Designing a minibinder against a chalcone isomerase domain-containing protein

The target was a chalcone isomerase domain-containing protein from Burkholderiales, and the binder was a helical protein of 66 residues.

Target sequence: MGAAGMGLAMSGLVGEAWAAKARSELPVPPEVAQNLAQARLQGDSRFRHYGFHVYDAQLWVPPGFEAGRVFSQPFALSLVYARSLKARDIAERSIDEMRRQATLGEAEAQRWLQAMNTAFADVRSGDRLTGLHQVNLGASFFLNGQATRVIDDPRFATLFFGIWLSPATSAPALRRDLLGA

Starting binder: DMSDAELEKEMKKLAKEIEENKGSDKAEKLIKRLAKLVKQFQKNNPDGSSKEIIDAAIRIILLHPN

In silico complex, binder last:
């Protein structure tokens, strides 16, 4: 089993029981309600890495969302962090995970790393970082409901949200939970 | 069973070895061992004492691609 599958299978089992109960009771984040009309919870999951709780993830979608055609539709991914992490660390890990989906040139990776360093903030336990996917436009980011930056690059947005939602994800159990499978 | 002092020493040693072997199969094995020691250390310190040591080790683990 590659590194992507092993730890995530164990985490997915624990997260599934929690996610099922929490899904029916979760309030929509304000930035999601404001930017995604009639948003509903598609799925949620507790993400663990090597057994450590990193964040709880929620996928918010408009009516008529089709899980088989994720990237042709708007959605919001909201992460509530269980740990303090620096924006640069989140951005560097994101580049690593995006490289699972596509070859990134060094100049392209550096541009995206810099953009993410300004789009993300250092998070503390309990902070919510939300990414809004806008079809053919890019990704908009919010920390605790406050807009931080728009990255106006559709290729970035596809690969970034693909960290969680692409079949190439290192976290297939997390992907299944988020998509409602 | 390792004492908390022995665990902390081994955790620091593993953290150094992981950095020296970044991106290798050896680093993955070291990360798994570090994760086990961190869990044991957390079990020994359930009231949140030694949070800085634990958080530092978890950060190393979280930065490792899986």
């Amino acid at each position: 089993m590659g590194a992507a599958g092993m730890g995530l299978a164990m985490s997915g089992l624990v997260g599934e029981a929690w996610a099922a109960k929490a899904r029916s009771e979760l309030p929509v984040p304000p930035e999601v309600a404001q930017n995604l009309a009639q948003a509903r919870l598609q799925g949620d999951s507790r993400f663990r890495h090597y057994g450590f709780h990193v964040y709880d993830a929620q996928l918010w979608v408009p009516p008529g969302f089709e899980a088989g055609r994720v990237f042709s539709q708007p959605f919001a991914l909201s992460l509530v962090y269980a740990r303090s992490l620096k924006a640069r660390d989140i951005a560097e890990r994101s580049i690593d995970e995006m490289r699972r989906q596509a070859t990134l040139g060094e100049a392209e990776a550096q541009r995206w790393l810099q953009a993410m360093n300004t789009a993300f903030a250092d998070v503390r336990s309990g902070d919510r970082l939300t990414g809004l996917h806008q079809v053919n436009l890019g990704a908009s980011f919010f920390l605790n409901g406050q807009a931080t930056r728009v990255i106006d690059d559709p290729r970035f947005a596809t690969l970034f949200f693909g960290i969680w939602l692409s079949p190439a994800t290192s976290a297939p159990a997390l992907r299944r939970d988020l998509l409602g499978a | 069973d390792m004492s908390d002092a022995e665990l902390e020493k081994e955790m620091k040693k593993l953290a150094k070895e992981i950095e020296e072997n970044k991106g290798s199969d050896k680093a993955e094995k070291l990360i798994k061992r570090l994760a086990k020691l961190v869990k044991q250390f957390q079990k020994n310190n359930p009231d949140g004492s030694s949070k800085e040591i634990i958080d530092a080790a978890i950060r190393i683990i979280l930065l490792h691609p899986n």

The target's site included a hairpin carrying His49, Tyr50, Gly51 and Phe52, a loop around Arg83, and a helix bearing Asp89 and Arg93. The binder met it with its second helix, third helix and tail. Nothing was assayed; all structures and effects on binding were model predictions. Each round edited the best design so far, called the parent. Edited positions always belong to the binder.

Round 1. The edit was alanine 35 to serine, in the second helix, where alanine rested against target Phe52. It left predicted binding about unchanged, and the parent stayed. Serine only grazed target Tyr50 and Phe52, and binder Lys32 lost contact with Tyr50. A hydroxyl apparently offered these rings nothing useful.

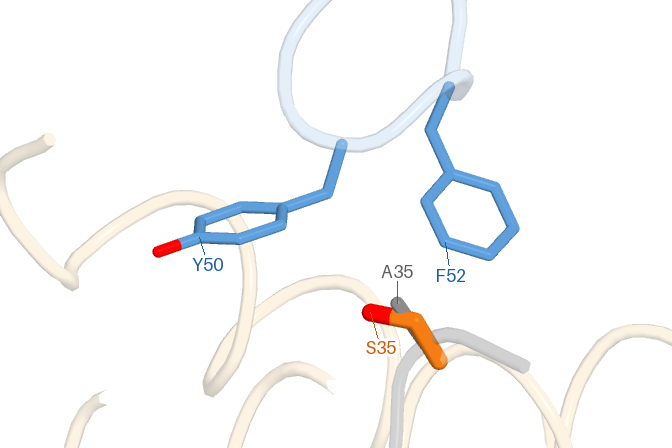
Alanine 35 to serine beside target Tyr50 and Phe52, with the old side chain gray, the new one orange and target residues blue. Dashes in these pictures mark polar contacts in a single prediction; some don't hold up in repeat predictions, and the text doesn't count them.

Round 2. Lysine 39, in the second helix against target Gly51 and Phe52, was changed to histidine. Following this edit, predicted binding was enhanced, and the variant became the parent. Histidine kept that packing and hydrogen-bonded to the backbone of target Tyr50, while binder Ala35 settled against Tyr50. A compact polar ring probably suited the turn better than a flexible chain.

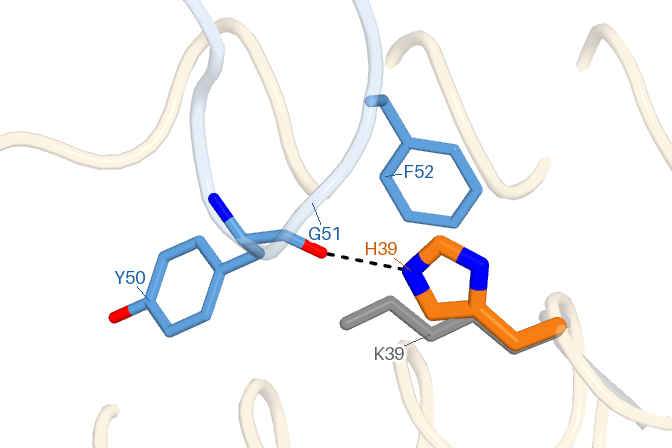
Lysine 39 to histidine, with target Tyr50, Gly51 and Phe52.

Round 3. Two edits came together: isoleucine 58 to valine and asparagine 66 to glutamate. Isoleucine, in the third helix, lay against target Phe52 and Arg83; the terminal asparagine only brushed target His49, Arg93, Arg100 and Ser170. The computed outcome was a gain, and both were carried forward. Valine kept the same partners, and glutamate packed against His49. The tail may have been better seated, but neither edit could be credited alone.

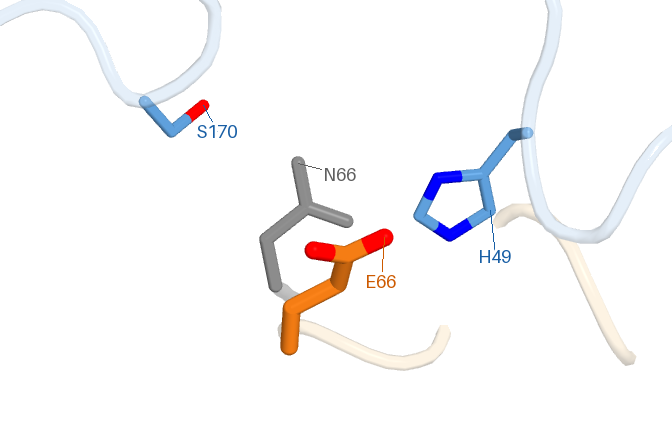
Asparagine 66 to glutamate, with target His49 and Ser170.

Round 4. The edit was lysine 51 to alanine, in the third helix, where lysine just reached target Ser125. Carrying it, the binder was predicted to be little different from the parent, which stayed. Alanine made no lasting target contact, suggesting that the lysine's glancing one had mattered little.

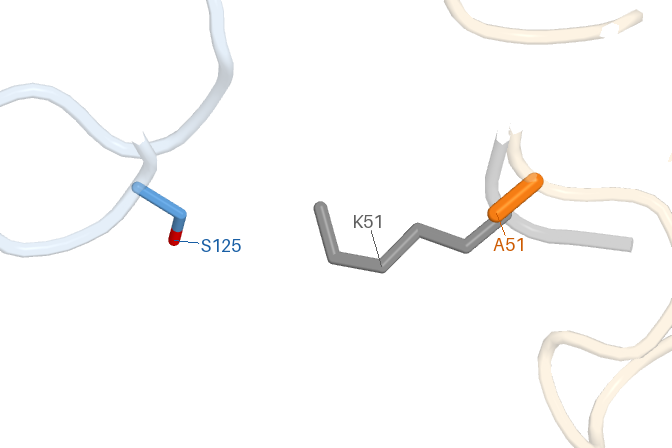
Lysine 51 to alanine, with target Ser125.

Round 5. Here alanine 35 to arginine was examined with isoleucine 54 to valine. Alanine sat against target Tyr50, and isoleucine, in the third helix, skimmed target Arg83. Predicted binding was greatly diminished, and both edits were dropped. The binder could no longer be placed reliably on the target. A long, charged arginine may have crowded the aromatic patch, though the two edits were not separated.

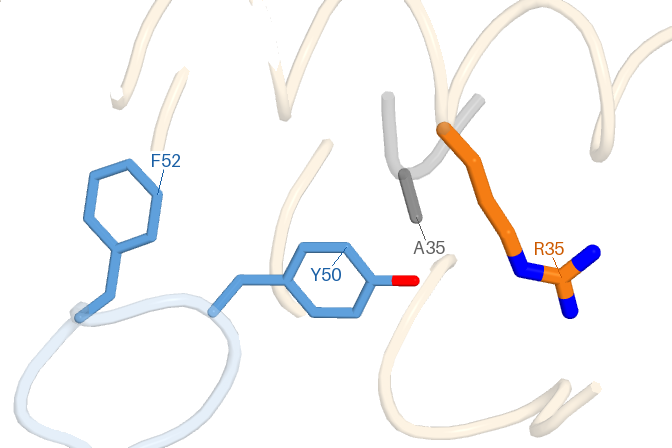
Alanine 35 to arginine, with target Tyr50 and Phe52.

Round 6. Alanine 35, still against target Tyr50, was changed to valine. The variant's modelled affinity was higher than the parent's, and it became the new parent. Valine retained the Tyr50 contact. Elsewhere, binder Asp55 packed against target Arg83, and binder Lys51 hydrogen-bonded to the backbone of target Ala82, though its positive charge now lay near Arg83. Modest nonpolar bulk probably fitted the ring better and adjusted the binder's seating.

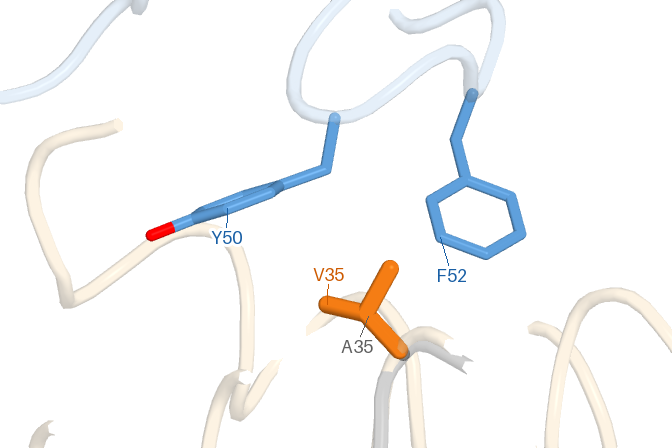
Alanine 35 to valine beside target Tyr50 and Phe52, with the old binder laid onto the new pose.

Round 7. The edit was valine 35 to threonine, at the same contact with target Tyr50. It weakened predicted binding, so valine stayed. Threonine still touched Tyr50, but binder Asp55 left target Arg83, and binder Arg59 lost a hydrogen bond to the backbone of target Ser84. Since threonine is shaped like valine, with a hydroxyl replacing a methyl, nonpolar character seemed to matter here.

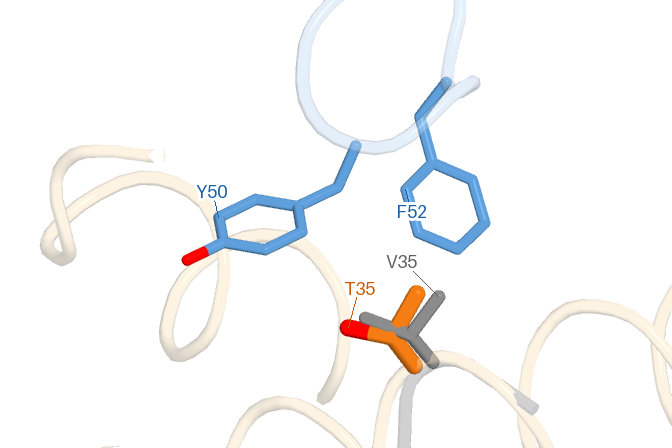
Valine 35 to threonine, with target Tyr50 and Phe52.

Round 8. The edits were arginine 59 to glutamate and glutamate 66 to alanine. Arginine, in the third helix, lay against target Ser84 and Leu85 and hydrogen-bonded to the Ser84 backbone; Glu66 lay against target His49 and Tyr50 and hydrogen-bonded to the Tyr50 backbone. Following these edits, predicted binding was sharply reduced, and neither was kept. Both replacements merely grazed those partners. Binder Val35 gained contact with target Phe52, but binder His39 and Lys51 lost target Gly51 and Ala82, respectively. Either edit could have been responsible.

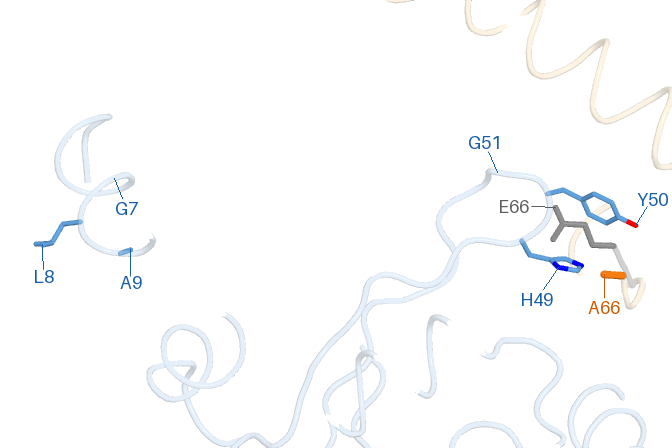
Glutamate 66 to alanine, with nearby target residues including His49, Tyr50 and Gly51.

Round 9. Glutamate 66, with the same hold on target His49 and Tyr50, was changed to valine alone. The computed outcome against the parent was a large loss, and glutamate stayed. Valine touched only His49. Binder Pro65 also lost its backbone hydrogen bond to Tyr50, and binder Arg59 its bond to target Ser84. Glutamate's reach and polar end probably helped fasten the tail, which would fit the previous round too.

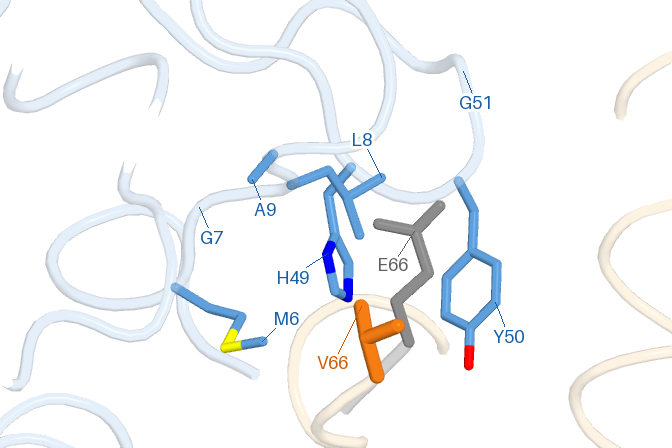
Glutamate 66 to valine, with nearby target residues including His49, Tyr50 and Gly51.

Round 10. The edit was glutamate 19 to leucine, in the first helix, where glutamate had no lasting target contact. Carrying it, the binder was expected to bind much like the parent, which stayed. Leucine found no partner either, so the added hydrophobic surface presumably had nothing to act on.

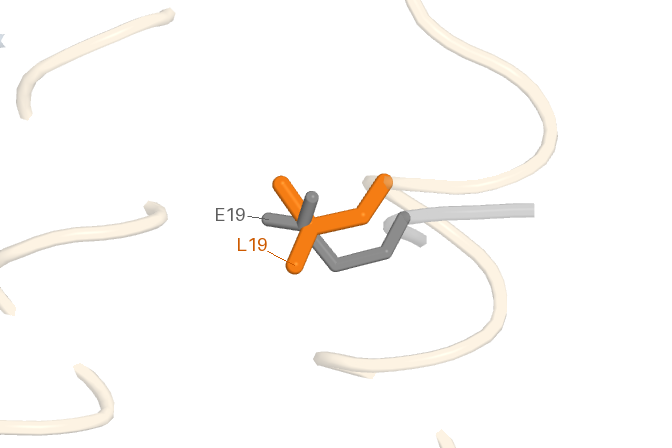
Glutamate 19 to leucine, with no target residue close enough to be drawn.

Round 11. Here arginine 59 to glycine was examined, at the contact with target Ser84 and Leu85. Predicted binding was enhanced, and the variant became the parent. Glycine scarcely touched target Leu85 and Asp89, but other contacts shifted. Binder Lys22 formed a salt bridge with target Glu92, and binder Asp55 packed against Ser84. Binder Leu62 left target Val54 and Leu85 and gained a backbone hydrogen bond to target Arg93. Removing the long side chain may have let the helix settle more favorably, despite glycine's usual cost to helix stability.

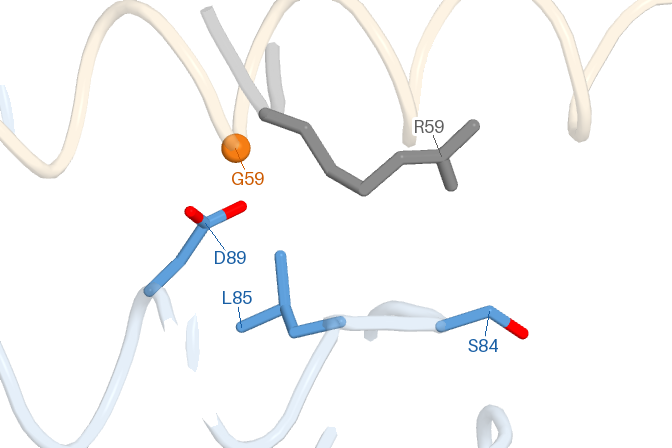
Arginine 59 to glycine, with target Ser84, Leu85 and Asp89.

Round 12. Leucine 63, at the end of the third helix against target Asp89 and Glu92, was changed to methionine. The variant's modelled affinity was about the same as the parent's, so leucine stayed. Methionine also reached target Arg93, and binder Leu62 regained target Val54. However, binder Leu62 and His64 lost their backbone hydrogen bonds to Arg93, so gains and losses may have cancelled.

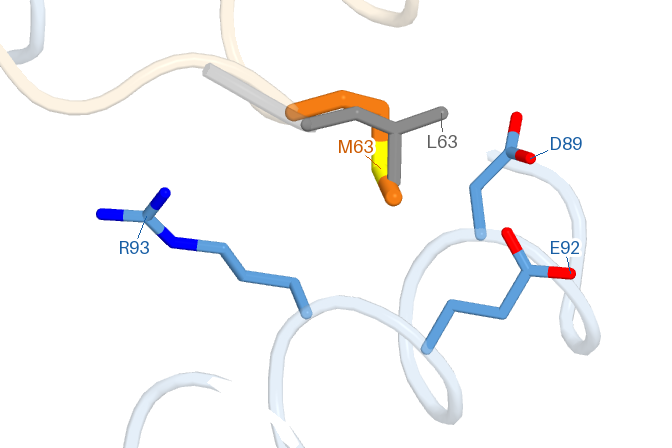
Leucine 63 to methionine, with target Asp89, Glu92 and Arg93.

Round 13. The edit was again lysine 51 to alanine, with lysine now hydrogen-bonded to the backbone of target Ala82 and close to target Arg83. It left predicted binding essentially unchanged and was not kept. Alanine had no steady partner, and binder His64 lost its bond to target Arg93. Relief of the repulsion with Arg83 may have offset the lost bonds.

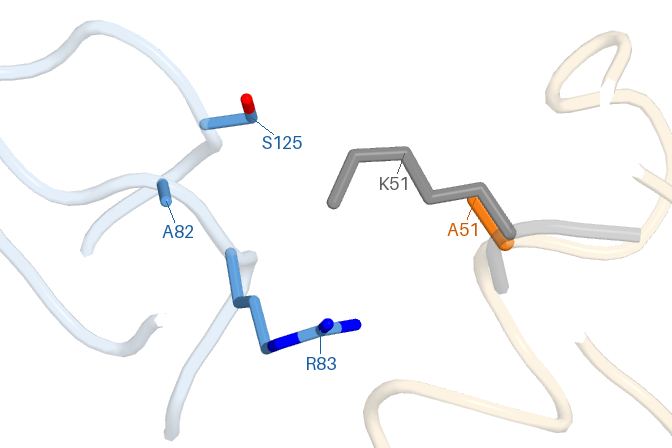
Lysine 51 to alanine, with target Ala82, Arg83 and Ser125.

Round 14. Proline 65, in the tail and joined to target Tyr50 by a backbone hydrogen bond, was changed to tryptophan. Following this edit, predicted binding was greatly reduced, and proline stayed. Tryptophan lay against target Arg93, Glu97 and Ser170 instead, while binder His64 lost its bond to Arg93 and binder Glu66 left target His49. Trading a rigid proline for a bulky ring probably pulled the tail out of position.

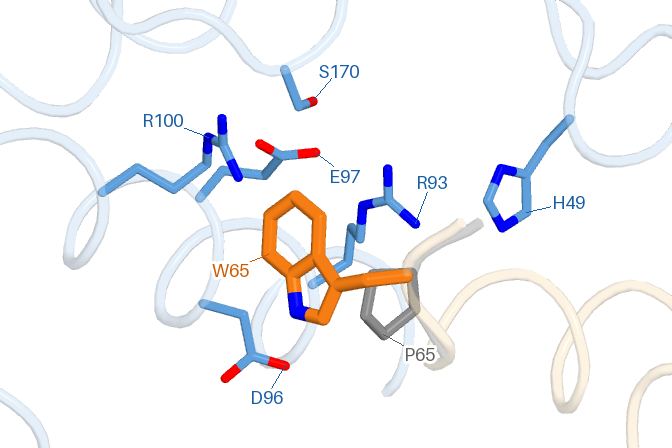
Proline 65 to tryptophan, with nearby target residues including Arg93, Glu97 and Ser170.

Round 15. The edit was valine 38 to isoleucine, in the second helix against target Phe52. The computed outcome was a loss, so valine stayed. Isoleucine still touched Phe52, but binder His39 lost its bond to target Tyr50 and its contact with Gly51, and binder Gln42 lost a hydrogen bond to target Arg83. The extra carbon may have propped the helix away from the target.

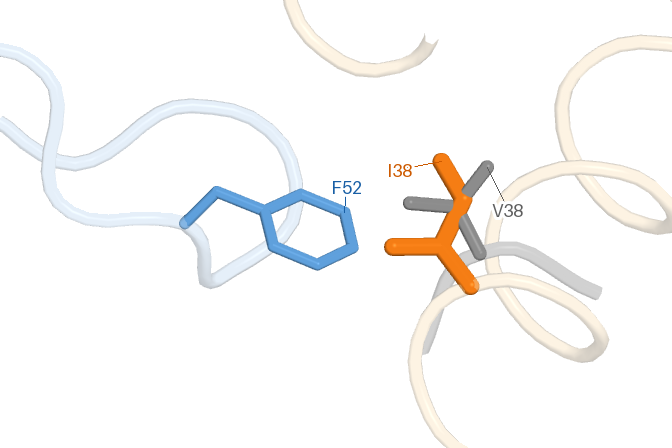
Valine 38 to isoleucine, with target Phe52.

Round 16. Valine 38, against target Phe52, was changed to phenylalanine. Carrying it, the binder was predicted to be far weaker than the parent, which stayed. No dependable bound arrangement emerged. A space apparently tight for isoleucine probably had no room for a ring.

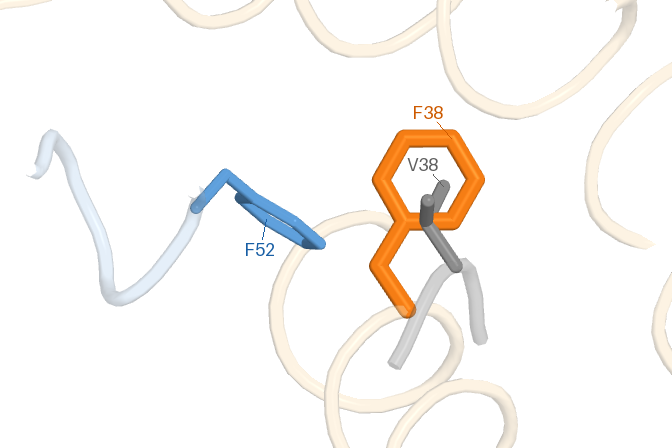
Valine 38 to phenylalanine, with target Phe52.

Round 17. Here valine 38 to alanine was examined with aspartate 55 to asparagine. Valine touched target Phe52. Aspartate, in the third helix, lay against target Arg83 and Ser84, forming a salt bridge with the former and a hydrogen bond to the latter's backbone. Predicted binding was greatly diminished, and both edits were dropped. Alanine still touched Phe52, but asparagine kept only a hydrogen bond to Arg83. Binder Lys51 and His64 lost their bonds to target Ala82 and Arg93, respectively. Lost charge pairing, thinner packing or both could explain the result.

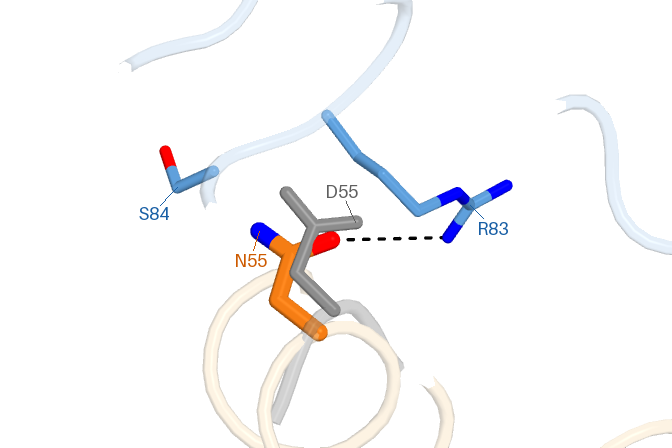
Aspartate 55 to asparagine, with target Arg83 and Ser84.

The best design came from round 11 and carried Val35, His39, Val58, Gly59 and Glu66. It was predicted to bind far better than the starting design, with a confidently modelled interface.

Final binder: DMSDAELEKEMKKLAKEIEENKGSDKAEKLIKRLVKLVHQFQKNNPDGSSKEIIDAAVGIILLHPE

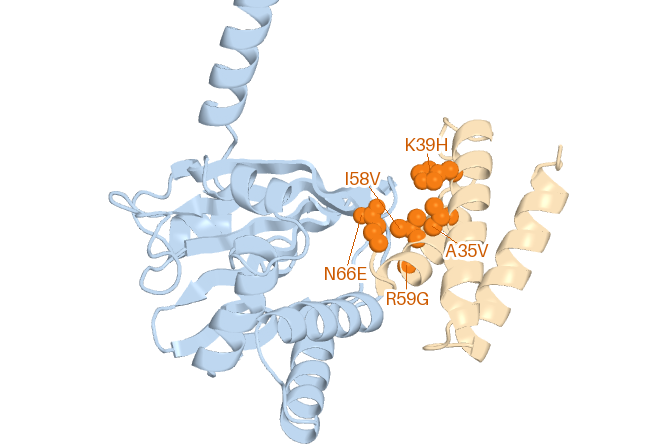
The final complex, with the target pale blue, the binder pale orange and side chains that differ from the start as orange spheres.

Around target Tyr50 and Phe52, the predictions favored compact nonpolar side chains: valine at binder positions 35 and 38, alongside Ile31, Val58 and Ile61. They favored histidine at 39, hydrogen-bonded to the turn's backbone, and a tail with Pro65 and Glu66 holding the same hairpin. Along target Arg83, Ser84 and the following helix, they favored glycine over arginine at 59. Binder Asp55 and Lys22 supplied charge partners for target Arg83 and Glu92, though neither was tested alone. Edits at binder positions 19, 51 and 63 made little difference. The predictions argued against a polar substitute for Val35, anything larger than valine at 38, a bulky ring at 65 and a short nonpolar side chain at 66.